The target is a DUF302 domain-containing protein from Enterobacteriaceae, or possibly one domain of it. Its site combines an exposed strand edge with a largely hydrophobic surface of sheet and flanking helices.

Target sequence: MTNLSDTNCLEIQGASLAIESNNLVFFGEFDHAKEAKNAGLTMLPTTVIIFGNPKGGTPLMQAYPDMALDLPFRVLIREESDGRVVVGYHPVEILQTYGPDTAAIQPLKNLEKLVQKAIQ

Starting minibinder, 70 residues: SNHPFFIRLSPDLPGLRKQLRAMQEVLREMEEMLEAMDKGETEDRDLMKLKIIRVGGIIAALRYLIKKKQ

Folding the sequences together gives this model.
């Protein structure tokens, strides 16, 4: 099992504790504000983090290799001008375009409603 | 729909802690749902595992922000 502390431990130590309890692997990040600064431009803090679990994603990619275009998931973490943080992500259901047979899809769609209600 | 989702996190520690606790409960519920799913529904189970992973990432983001504001 790859431990996030082995890869990026000092910069994400608090996050790695929650990630490890859910069998998550941190693969990397892309800092758009840093790249904007390198290009002489300014933007609010905007980072895309890349994480997942190969145990969950590998069987899907074995069956539907083109899913590798959309796995592992990317999660946006950005700041608004008032300092509030926004987390953004694509629904898992985008993967259905590659052809998985999902007989129980309606219950899986309802999970997003649970997330939205919980975060209010 | 397949449109992206955006979640606005609370601007203060009490709100962030409330959101963290709520998301941890959602994760527990999702893990219970996965355990109850028919093991023969392998693709559905794999998609559920991905949803669980994503909620874990939201929890990680909340823990990170709470630590930075303390």
């Amino acid at each position: 099992m790859t431990n996030l502390s082995d890869t990026n431990c000092l910069e994400i130590q608090g996050a790695s504790l929650a990630i490890e309890s859910n069998n998550l692997v941190f693969f990397g990040e892309f800092d758009h504000a840093k790249e904007a600064k390198n290009a002489g431009l300014t933007m609010l803090p905007t980072t895309v983090i890349i994480f997942g679990n190969p145990k969950g994603g590998t069987p899907l990619m074995q069956a539907y290799p083109d899913m590798a275009l959309d796995l592992p998931f990317r999660v946006l973490i950005r700041e608004e001008s008032d300092g509030r943080v926004v987390v953004g992500y694509h629904p898992v259901e985008i993967l259905q375009t590659y052809g998985p047979d999902t007989a129980a899809i309606q219950p899986l769609k309802n999970l997003e409603k649970l997330v939205q209600k919980a975060i209010q | 729909s397949n449109h992206p989702f955006f979640i606005r996190l609370s601007p203060d520690l009490p709100g962030l802690r409330k959101q963290l606790r709520a998301m941890q409960e959602v994760l527990r519920e999702m893990e219970e749902m996965l355990e109850a799913m028919d093991k023969g529904e392998t693709e559905d189970r794999d998609l559920m595992k991905l949803k669980i992973i994503r909620v874990g990432g939201i929890i990680a983001a909340l823990r990170y922000l709470i630590k930075k504001k303390q």

The binder's strand paired with target residues V85 to Y89, its first helix lay along target L111 to I119, and its second crossed target L60, F73 and V92. All structures and outcomes here were computed, and none was tested experimentally. Mutated positions always belong to the binder.

## Round 1: positions 54 and 65

With R to Y at position 54 and L to R at position 65, predicted affinity sank far below the starting design's. R54 had bonded to the target's H90 backbone and E112, while L65 touched target V85. The variant could not be placed reliably, so neither mutation could be singled out.

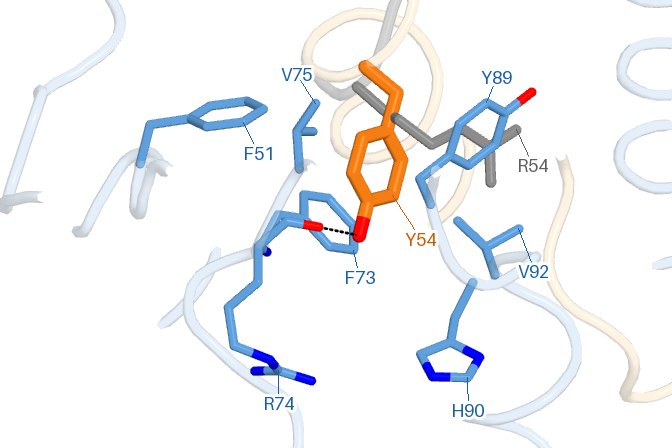
R to Y at position 54 (old side chain gray, new orange), with target F73, Y89 and H90 in blue. Throughout, dashed lines are the polar contacts of just the one model drawn; some don't hold up in repeat predictions, and the text doesn't count them.

## Round 2: positions 8 and 33

R to N at position 8 with M to T at position 33 made predicted binding inferior to the current lead's. N8 lost the salt bridges to target E80 and D82, and T33 no longer reached target L111. Either loss could have mattered.

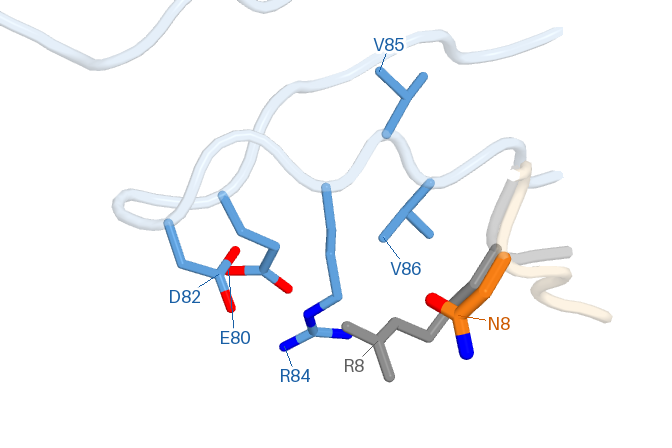
R to N at position 8, beside target E80, D82 and R84.

## Round 3: positions 50 and 62

L to Y at position 50 with L to F at position 62 brought a large loss in computed affinity. L50 had nestled among target L60, F73 and V92, whereas L62 only grazed the target. Crowding was plausible, but no dependable complex emerged to show it.

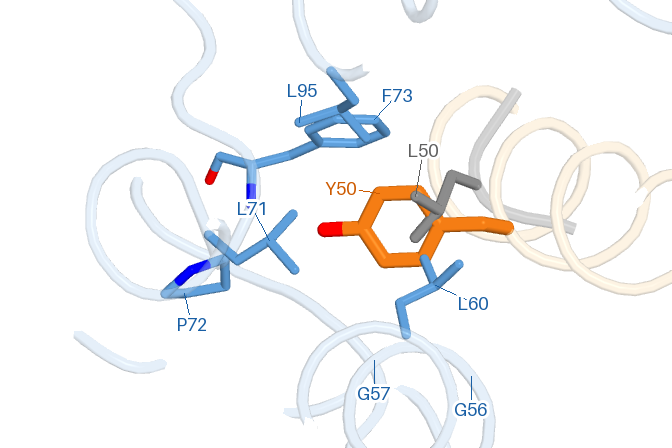
L to Y at position 50, among target L60, L71 and F73.

## Round 4: position 8

When R to P at position 8 was modeled, the complex was destabilized. Proline only brushed target V85 and V86. Like asparagine, it cannot form salt bridges with target E80 and D82, a likely shared cause, and it may also have strained the strand.

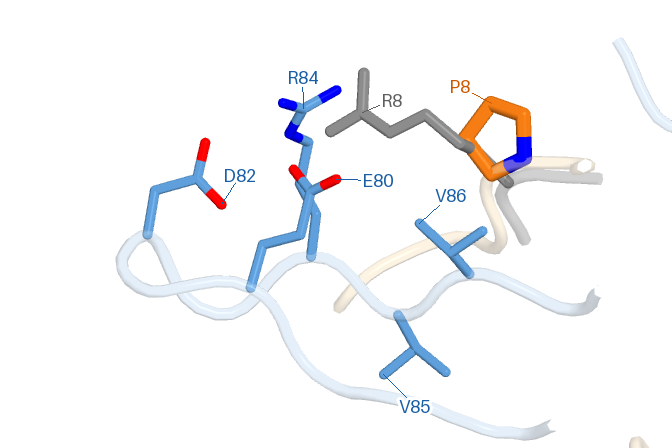
R to P at position 8, near target E80, D82 and V86.

## Round 5: position 50

With L to I at position 50, the complex was predicted to form less readily. Isoleucine still met target L60, F73 and V92, so local contacts did not explain it. Its branching may have shifted the helix, since binder E43 lost its hydrogen bonds to target Y64 and D101.

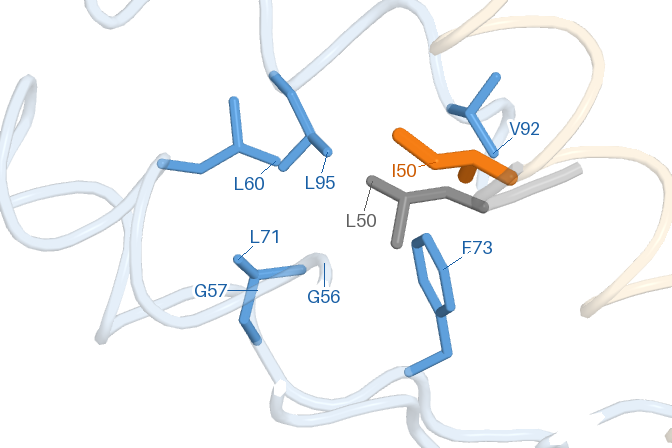
L to I at position 50, among target L60, F73 and V92.

## Round 6: position 54

The variant with R to Q at position 54 was predicted to bind far better, and replaced the start as the current lead. Glutamine kept the hydrogen bond to the target's H90 backbone and added packing against target F73 and V92. Binder K51 took over the salt bridge to target E112, leaving target E93. A shorter, neutral donor presumably suited these hydrophobic surroundings better.

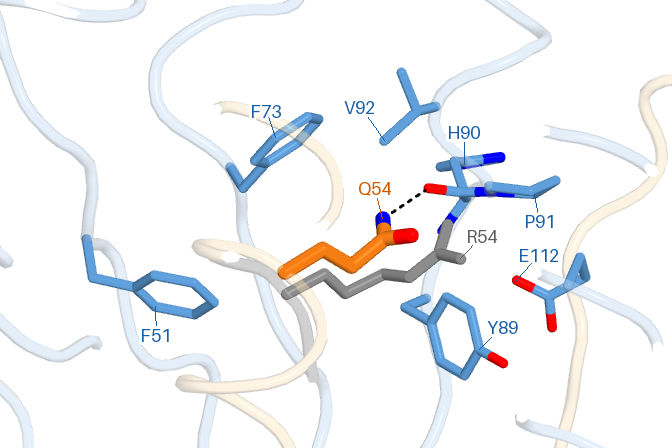
R to Q at position 54, with target F73, H90, V92 and E112.

## Round 7: positions 5 and 31

After F to L at position 5 and E to Y at position 31, predicted affinity stayed level with the current lead's. L5 preserved backbone pairing with target Y89 and most of the packing, while position 31 remained peripheral. Ties were not carried forward.

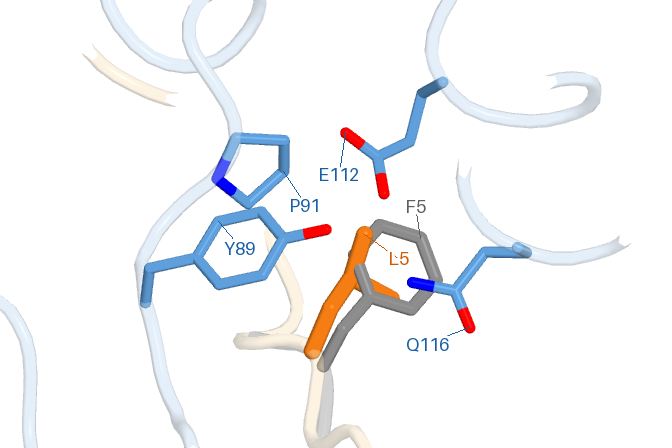
F to L at position 5, beside target Y89, P91 and E112.

## Round 8: position 57

G to A at position 57 left modeled binding on par with the current lead's. The added methyl reached target F51 and V75, which glycine had scarcely touched. There was apparently room for it, but little reward.

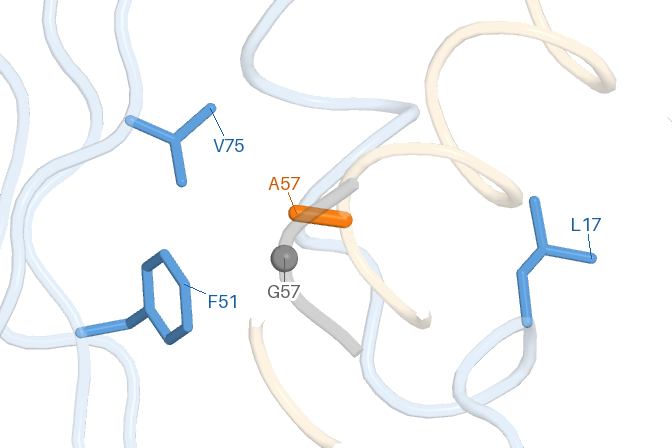
G to A at position 57, near target L17, F51 and V75.

## Round 9: positions 6 and 47

F to Y at position 6 with L to F at position 47 gave no real change in computed affinity. Y6 stayed against target V86 and G88, and F47 extended to target M67, L95, P100 and I105. The broader contact brought the pair no net benefit.

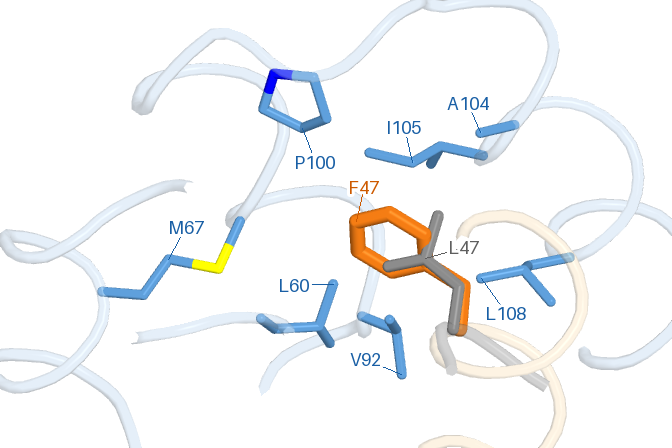
L to F at position 47, among target L60, M67 and L108.

## Round 10: positions 49 and 63

When K to Q at position 49 and R to Q at position 63 were modeled, the complex was essentially unaffected. Q49 let go of target G56, and Q63 skimmed target A18 where arginine had lacked a steady partner. Neither charge seemed essential.

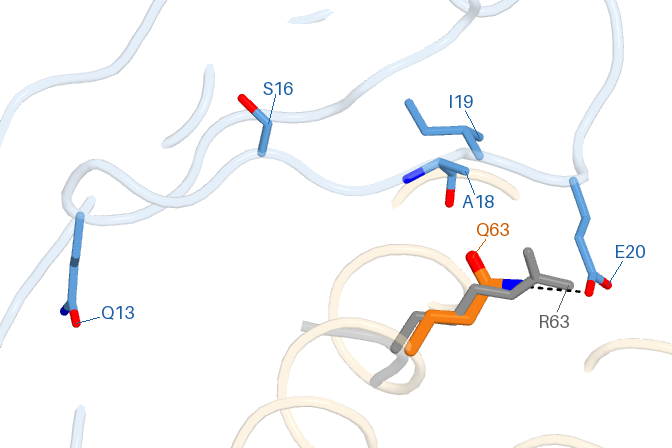
R to Q at position 63, near target A18 and E20.

## Round 11: positions 53 and 67

With I to L at position 53 and K to Q at position 67, the complex was expected to form about as readily. L53 lost target F51 but kept target L24, G52 and N53, which apparently sufficed. Position 67 hardly engaged either way.

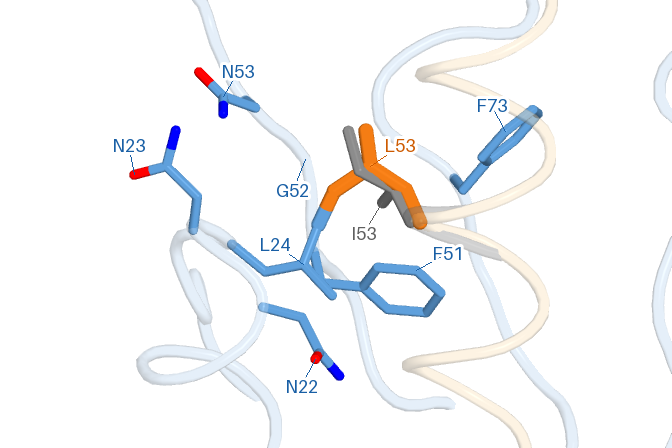
I to L at position 53, beside target L24, F51 and N53.

## Round 12: positions 27 and 44

The variant with L to K at position 27 and D to A at position 44 was predicted to bind better, and became the current lead. K27 had no steady target partner, and A44 touched target A104 as aspartate had. Binder E43 regained its hydrogen bond to the target's D101 backbone. Removing negative charge near that acidic loop may have helped, though neither mutation was tested alone.

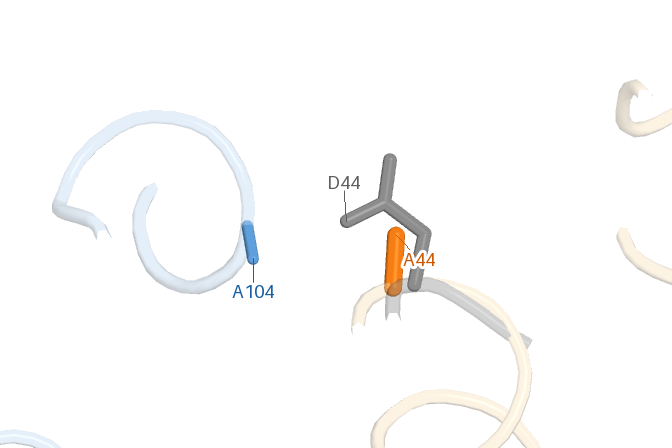
D to A at position 44, beside target A104.

## Round 13: positions 8 and 51

With R to P at position 8 and K to A at position 51, predicted affinity fell below the current lead's. P8 again forfeited the salt bridges to target E80 and D82, and A51 lost the one to target E112. Proline alone had already hurt, so lysine's contribution remained uncertain.

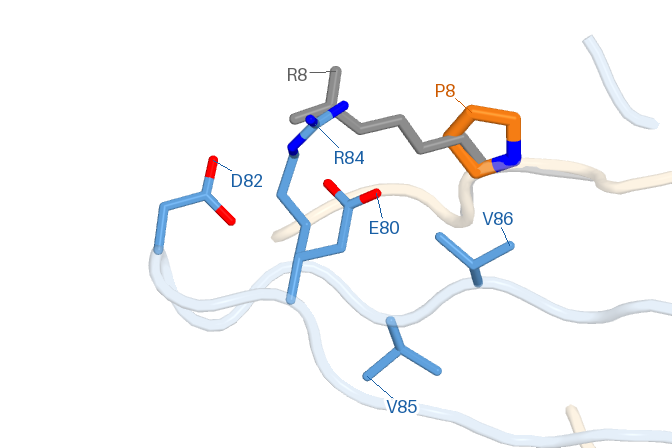
R to P at position 8, with target E80, D82 and R84.

## Round 14: positions 44 and 64

A to Q at position 44 with Y to M at position 64 kept modeled binding comparable to the current lead's. Q44 left target A104, while M64 picked up target A15. These changes may have been minor or may have canceled.

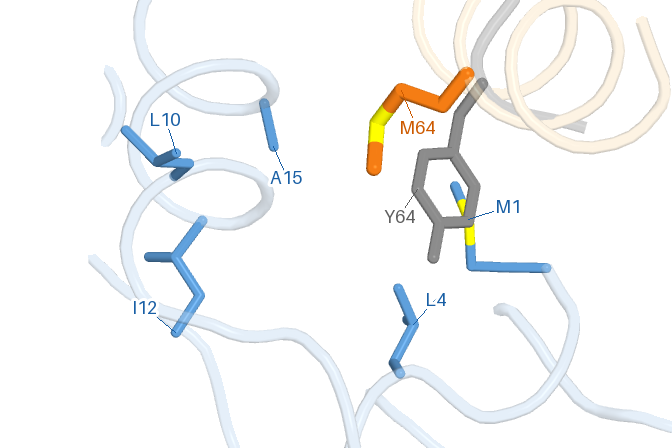
Y to M at position 64, near target I12 and A15.

## Round 15: position 9

L to I at position 9 produced no appreciable change in computed affinity. Isoleucine lost a hydrogen bond to target R84 but retained backbone pairing with target V85 and contact with target V87, seemingly enough here.

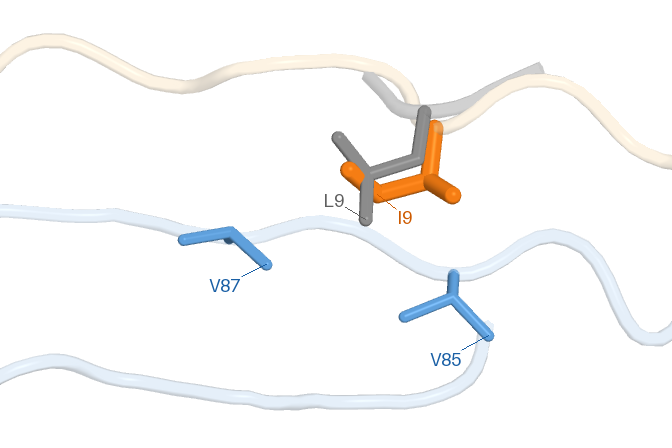
L to I at position 9, beside target V85 and V87.

## Round 16: positions 5 and 65

When F to R at position 5 and L to V at position 65 were modeled, the complex was stabilized, and both were kept. R5 still paired with target Y89 and lay against target P91 and E112, while V65 stayed on target V85. Binder A61 and Y64 gained contact with target V87 and A15, respectively. The smaller valine may have let the helix settle, or arginine may have suited the acidic neighborhood; the effects were not separated.

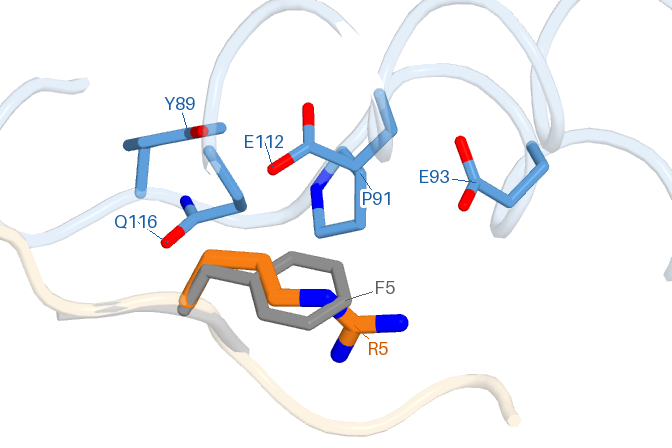
F to R at position 5, with target Y89, P91, E93 and E112.

## What the target wants

The best design, predicted to bind far better than the start, carried the new residues R5, K27, A44, Q54 and V65.

Final sequence: SNHPRFIRLSPDLPGLRKQLRAMQEVKREMEEMLEAMDKGETEARDLMKLKIIQVGGIIAALRYVIKKKQ

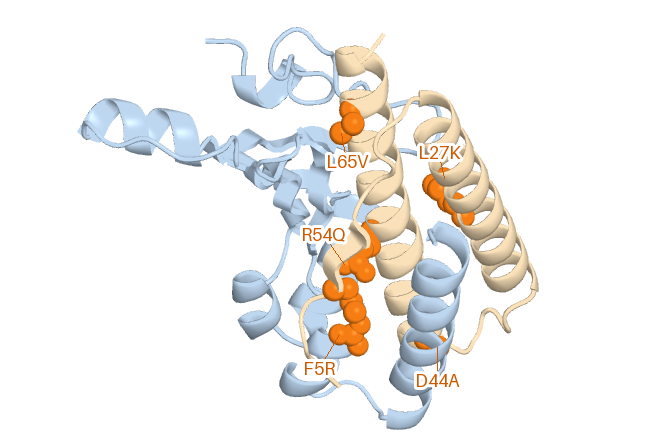
The final complex, with the target pale blue, the binder pale orange and side chains differing from the start as orange spheres.

The predictions favored a binder whose backbone at positions 5, 7 and 9 paired with the target's strand edge, with arginine at 8 facing target E80 and D82. On the second helix they favored hydrophobic side chains at 47 and 53, leucine at 50 and, most clearly, glutamine at 54, offering a neutral hydrogen bond amid hydrophobic packing. K27 with A44, and R5 with V65, were supported only as pairs.

Conservative changes at 6, 9, 47, 53 and 57 appeared tolerated. The predictions argued against proline at 8, isoleucine at 50 and arginine at 54. Asparagine at 8 and tyrosine at 50 or 54 also looked best avoided, although each shared the blame with another mutation.